A phenylalanine stands at the end of a helix in the target, just before the chain runs into a loop of histidine, proline and leucine. This patch belongs to a DUF3467 domain-containing protein from Thermoprotei, shown here as what may be a single domain, and the binder designed against it is a 123-residue nanobody. All structures and outcomes are computed, with each effect resting on a model's assessment of the interface rather than on measurement.

The target sequence is: MAECKVYRNMDVKRVVAFIPEGHKHVRILVEFSDSIIVLQEATVNSILRAYINVSFHPLRKACELILTKLTERKKDYAEYQHIESDRDEDEIIKDVMAICGADSG

The starting nanobody, numbered sequentially rather than by an antibody scheme, is: QVQLQESGGGLVQAGGSLRLSCTTSGLISRILGVSWFRQAPGEEREFVGAISRFVDITDYADSVKGRFTISRDNAKNTFYLQMNSLKTEDTAVYYCAAKAPSPSNPYERILYWGQGTQVTVSS

In silico complex, binder last:
Amino acid sequence: MAECKVYRNMDVKRVVAFIPEGHKHVRILVEFSDSIIVLQEATVNSILRAYINVSFHPLRKACELILTKLTERKKDYAEYQHIESDRDEDEIIKDVMAICGADSG
Amino acid sequence: QVQLQESGGGLVQAGGSLRLSCTTSGLISRILGVSWFRQAPGEEREFVGAISRFVDITDYADSVKGRFTISRDNAKNTFYLQMNSLKTEDTAVYYCAAKAPSPSNPYERILYWGQGTQVTVSS
Repeated sequence: MAECKVYRNMDVKRVVAFIPEGHKHVRILVEFSDSIIVLQEATVNSILRAYINVSFHPLRKACELILTKLTERKKDYAEYQHIESDRDEDEIIKDVMAICGADSG
Repeated sequence: QVQLQESGGGLVQAGGSLRLSCTTSGLISRILGVSWFRQAPGEEREFVGAISRFVDITDYADSVKGRFTISRDNAKNTFYLQMNSLKTEDTAVYYCAAKAPSPSNPYERILYWGQGTQVTVSS
């Protein structure tokens, strides 16, 4: 079962965008105090989309993107994308708070 | 910090059109988009619409959909509100706004407001 782990800004030691040798697509490496993750470009794009939707819009407070198999008969990897859910924003926030901190607020 | 200046307001007859501009200046690197609000006398500020700066995301209040269009010119750091088929109920002071870091807490994003421009629609 996945645990919720909260990294504060000071626990993020380094953020690196890079293109690995022999590849064409950007990755993002994030170095935390106790671990390192590397995110592929499609995931980075989804993170940016979610952030932009909330950060620029005066009335939005949540944006949930869910890995979704696109319709019928399409090929392989193009079949999966992160698509914005239809869930009410208050339900999304309540769900996230239940995972990471039911009474933290 | 971030400064916004509206222009283009004025008097127009119902059914007419008007184009407002919002020029952004200062520390604009952290602005991800602009929104338009309006306020009629005795009422609260009402959301009109918003456009993102770098991606193709727009949103409009139901009351203006199909009549108002928001656009941008990133080279001029300017955003536009094209208002068509104007009605007397569109009479208001129009404000542009942008989220950017707070001066007191740089990890918090708050709305910065322009001074407003008056739009008056006569019948």

The phenylalanine is the target's F56, and the loop begins with H57, P58 and L59. At the outset, the nanobody's L32, S52 and I57 lie against F56, while its S35, F37, F47 and L111 gather around P58. Each candidate is made from, and compared with, the parent sequence, meaning the best design up to that point.

The first candidate, D59Q in CDR2, ranks worse than the parent sequence. The binder's aspartate packs against the target's H57 and forms a hydrogen bond with it, whereas the glutamine variant has no reliable pose. Glutamine can also form hydrogen bonds, but it is longer and uncharged, so the histidine may call for the particular reach or charge of a carboxylate.

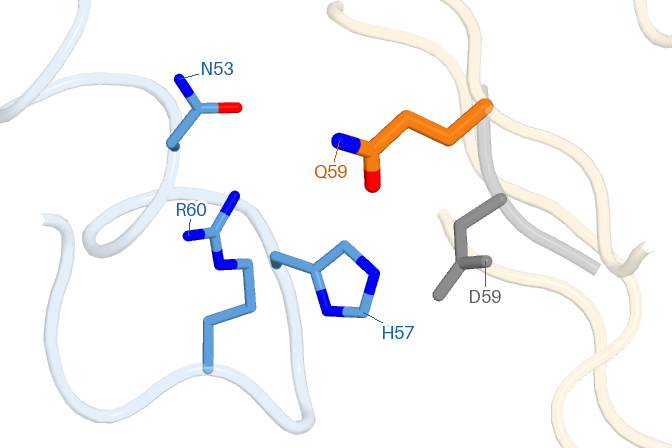
D59Q is shown near the target's N53, H57 and R60, with the old side chain in gray, the new one in orange and target residues in blue. Throughout, dashed lines are the polar contacts of just the one model drawn; the text goes by what most predictions agree on, which may be fewer bonds.

With S35R in CDR1, the modelled interface deteriorates. The small serine rests on the target's P58, and with arginine in its place the model cannot position the nanobody with confidence. A long, charged side chain probably lacks room among the residues surrounding the proline.

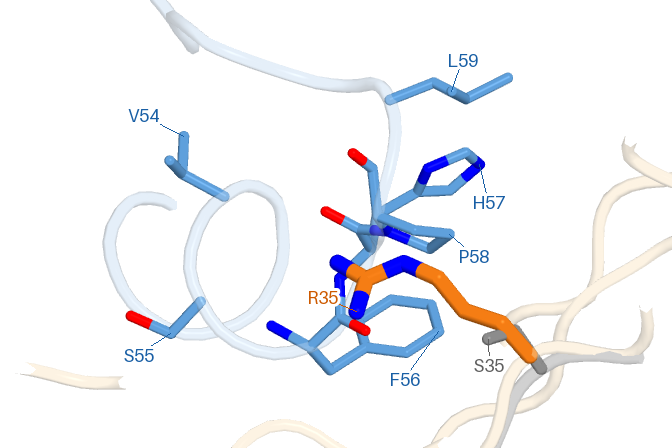
S35R, overlaid on the parent's pose, is shown with the target's V54 to L59.

The CDR3 swap Y107G is predicted to be beneficial. The tyrosine touches the target's N9, outside the main patch, and the glycine keeps no consistent contact with the target. The contacts do not explain the gain, although a more flexible loop is one possibility. Y107G passes into the parent sequence.

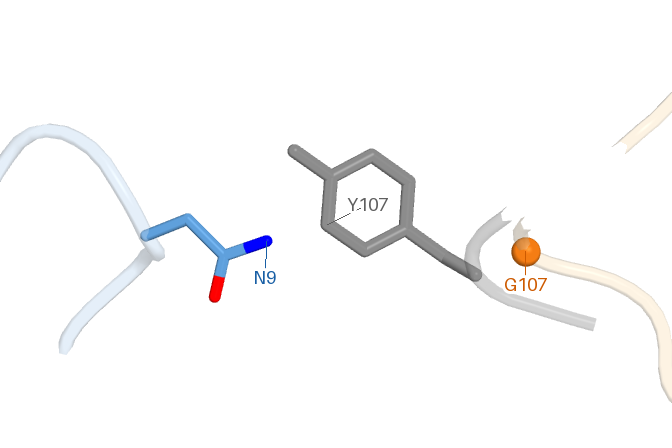
Y107G is shown beside the target's N9.

For L32F in CDR1, computed binding goes down sharply. The leucine fits against the target's Y51 and F56, but the phenylalanine variant yields no dependable placement. Although an aromatic ring might seem a natural partner for these residues, it may be too broad and rigid for the space.

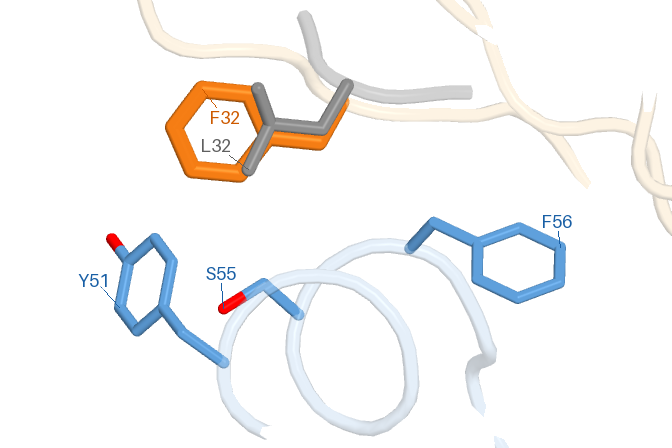
L32F is shown with the target's Y51, S55 and F56.

D59L is predicted to weaken binding greatly. Leucine resembles aspartate in shape but cannot make its hydrogen bond to the target's H57, and the pose becomes uncertain. Taken with the glutamine result, this suggests that neither shape nor polarity alone can stand in for the short, acidic side chain.

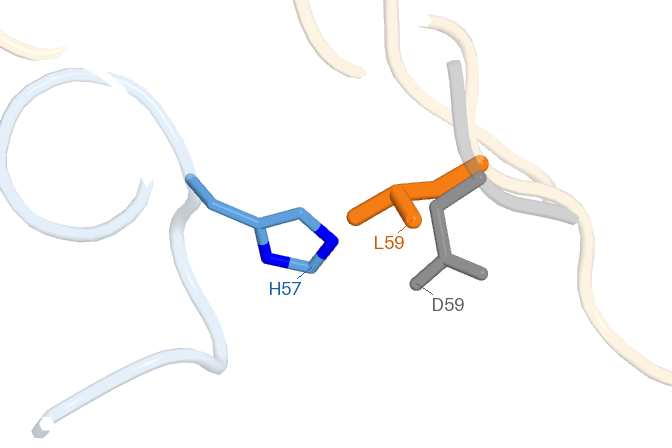
D59L, placed on the parent's pose, is shown beside the target's H57.

The next candidate carries S52N in CDR2 and ranks worse. The binder's serine sits against the ring of the target's F56, while the asparagine variant has no convincing pose. The larger amide may crowd that ring or be buried without a hydrogen-bonding partner.

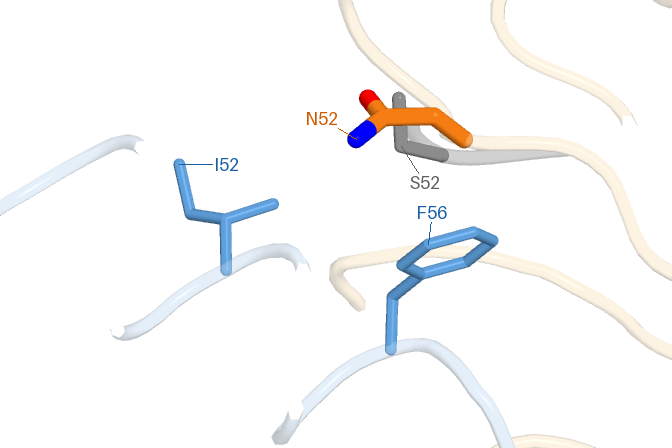
S52N is shown with the target's I52 and F56.

When V55Y is introduced in CDR2, the modelled interface improves. Valine reaches only the target's I52. Tyrosine keeps that contact, extends along the helix over L48 and R49, and forms a hydrogen bond with N45. Its ring suits a surface made of aliphatic side chains and the stem of an arginine, and its hydroxyl suits the polar edge, which plausibly accounts for the gain. The parent sequence now carries Y107G and V55Y.

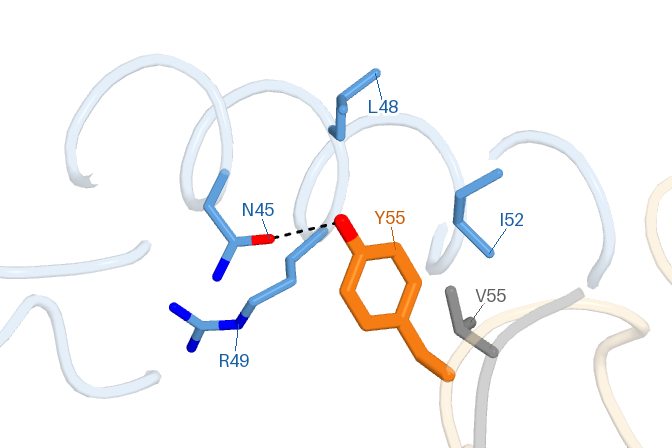
V55Y is shown against the target's N45, L48, R49 and I52.

The paired CDR3 swaps R109S and L111D are predicted to be strongly deleterious. In the parent sequence, R109 forms a hydrogen bond with the backbone of the target's S55, and L111 lies against P58. The candidate cannot be placed reliably. Serine may be too short to reach the backbone, and aspartate puts a charge beside a nonpolar ring, but the two effects cannot be separated.

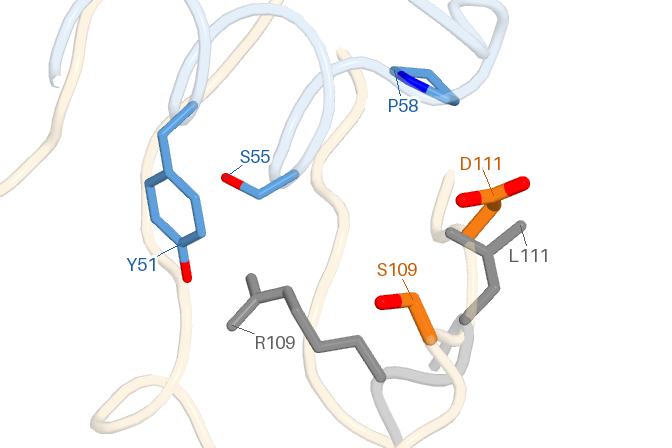
R109S and L111D are shown with the target's Y51, S55 and P58.

S52N, now applied to the parent sequence containing Y55, ranks far worse. The binder's serine still touches the target's F56, and replacing it again leaves the pose unresolved. The added contacts along the helix do not appear to compensate for an amide beside the phenylalanine.

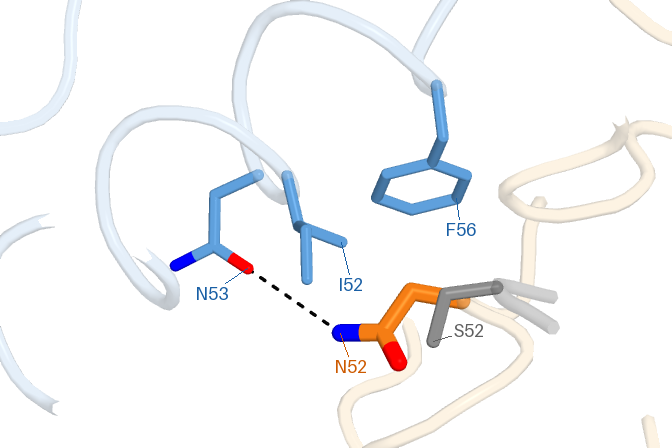
S52N is shown in the Y55 background with the target's I52, N53 and F56.

With G33M in CDR1 and I57D in CDR2 together, computed binding goes up substantially. The glycine only grazes the target's F56, whereas methionine packs against I52, F56 and H57. The binder's isoleucine lies on the target's I52, N53 and F56; the aspartate that replaces it stays on N53 and forms a salt bridge with R49, though it also approaches the like-charged E84.

The surrounding contacts shift as well. The binder's A50 and S52 leave F56, its L32 leaves Y51, and its R109 comes to rest on F56. Methionine seems to take over the nonpolar packing while aspartate adds a charge pair, but this comparison cannot divide the credit. Both swaps enter the parent sequence.

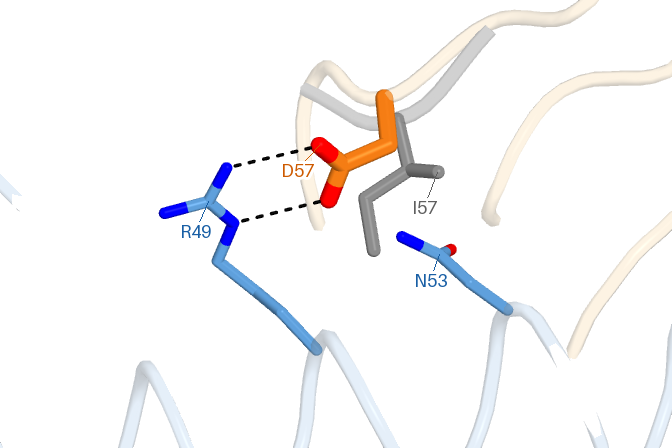
I57D is shown with the target's R49 and N53, with the previous binder overlaid on the new pose.

R30T in CDR1 is predicted to be neutral. Arginine and threonine alike only brush the target's F56, so the position probably contributes little to the interface. The parent sequence keeps R30.

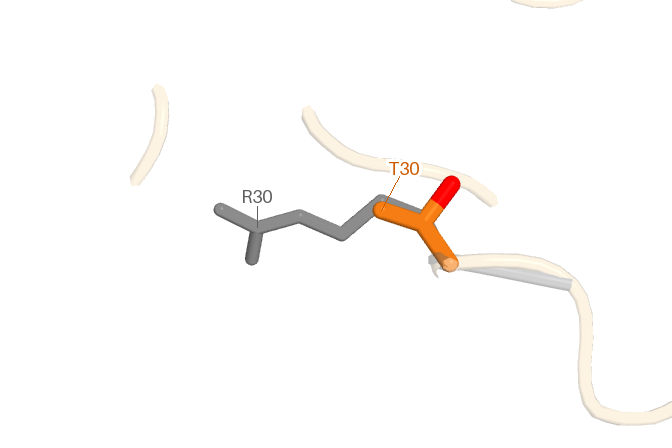
R30T is shown with no target residue near enough to be drawn.

The modelled interface deteriorates with Y55L. Leucine remains on the target's R49 and I52 but gives up the tyrosine's packing on N45 and L48 and its hydrogen bond to N45. Nearby, the binder's D57 exchanges packing on N53 for a hydrogen bond and is no longer close to E84. These adjustments apparently do not make up for covering less of the helix.

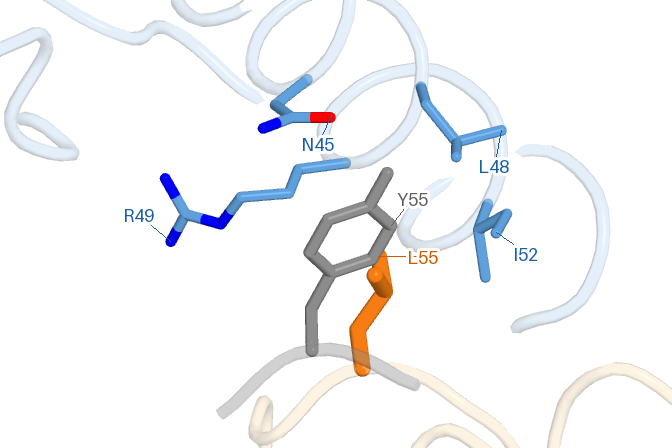
Y55L is shown against the target's N45, L48, R49 and I52.

At the same position, Y55N is predicted to weaken binding considerably. Asparagine touches only the target's R49 and makes no hydrogen bond to N45. The binder's neighbouring F54 now packs on N45, L48 and R49, while its D57 loses its packing on N53. Across valine, leucine, asparagine and tyrosine, the results suggest that this position needs both length and a nonpolar surface.

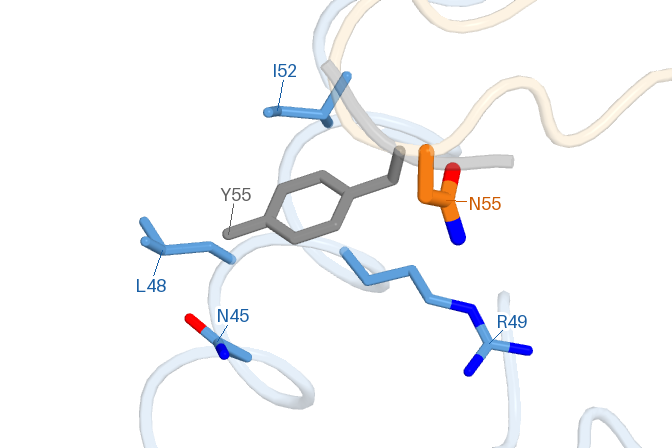
Y55N is shown with the target's N45, L48, R49 and I52.

The candidate bearing D57T ranks far worse. Threonine still packs on the target's N53, but the salt bridge to R49 disappears, and the binder's Y55 loses its contact and hydrogen bond with N45. Since M33 is retained, the aspartate matters in its own right in this background. Its attraction to R49 seems to outweigh any repulsion from E84 and may also help to seat the tyrosine.

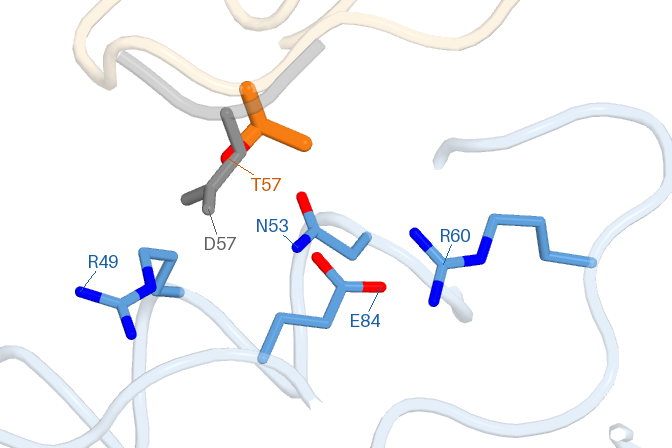
D57T is shown among the target's R49, N53, R60 and E84.

Combining S35M with D59Q drives computed binding far down. The swaps replace the serine on the target's P58 and the aspartate bonded to H57, and no trustworthy pose results. D59Q was already unfavorable alone in an earlier parent sequence. Methionine may add crowding at the proline, but its own effect is not isolated.

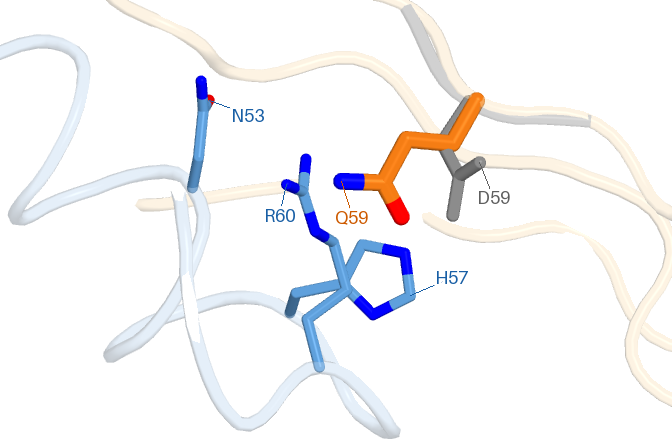
D59Q, overlaid on the parent's pose, is shown with the target's N53, H57 and R60.

L32I together with D57Q is predicted to be highly deleterious. In the parent sequence, L32 packs on the target's I52 and F56 and D57 pairs with R49; the candidate's placement is uncertain. Glutamine, like threonine, lacks the charge for a salt bridge, which could be explanation enough. Whether the different branching of isoleucine also costs something remains open.

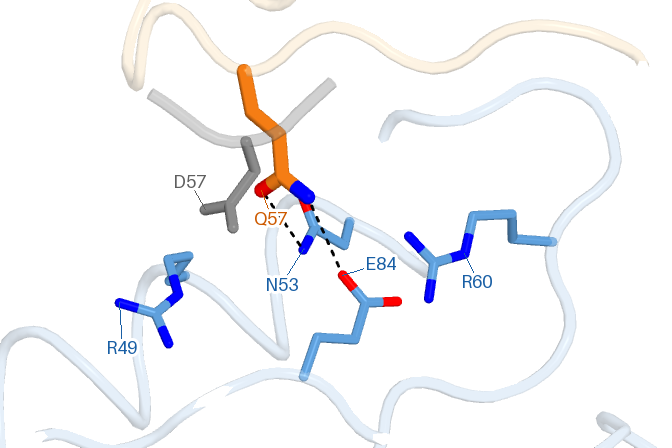
D57Q is shown among the target's R49, N53, R60 and E84.

The best design overall carries G33M, V55Y, I57D and Y107G. It ranks far better than the starting nanobody, and its interface is predicted with confidence.

Its sequence is: QVQLQESGGGLVQAGGSLRLSCTTSGLISRILMVSWFRQAPGEEREFVGAISRFYDDTDYADSVKGRFTISRDNAKNTFYLQMNSLKTEDTAVYYCAAKAPSPSNPGERILYWGQGTQVTVSS

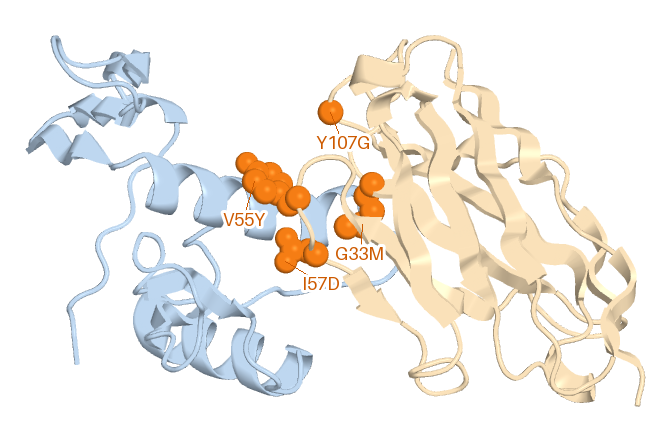
The final complex is shown with the target in pale blue, the binder in pale orange and the side chains that differ from the start as orange spheres.

The predictions favor a binder that surrounds the target's F56 with nonpolar packing and extends along the adjoining helix. Leucine at binder position 32 and methionine at 33 cover the target's I52 and F56, although the methionine was never tested alone, and the binder's K99 and R109 also lie against F56. On the helix, the preferred residues are tyrosine at binder position 55, long enough to span the target's N45 to I52, and aspartate at 57, paired with the target's R49. At the loop, the favored arrangement has the binder's D59 hydrogen-bonded to the target's H57 and its K99 to that residue's backbone, with its S35, F37, F47 and L111 around P58.

The predictions argue against replacing either aspartate with a neutral residue, shortening the tyrosine, enlarging binder positions 32, 35 or 52, or exchanging R109 and L111 together for small polar or acidic residues. Away from the core, position 30 tolerates threonine, and glycine is preferred to tyrosine at 107, so a peripheral contact is not necessarily worth keeping.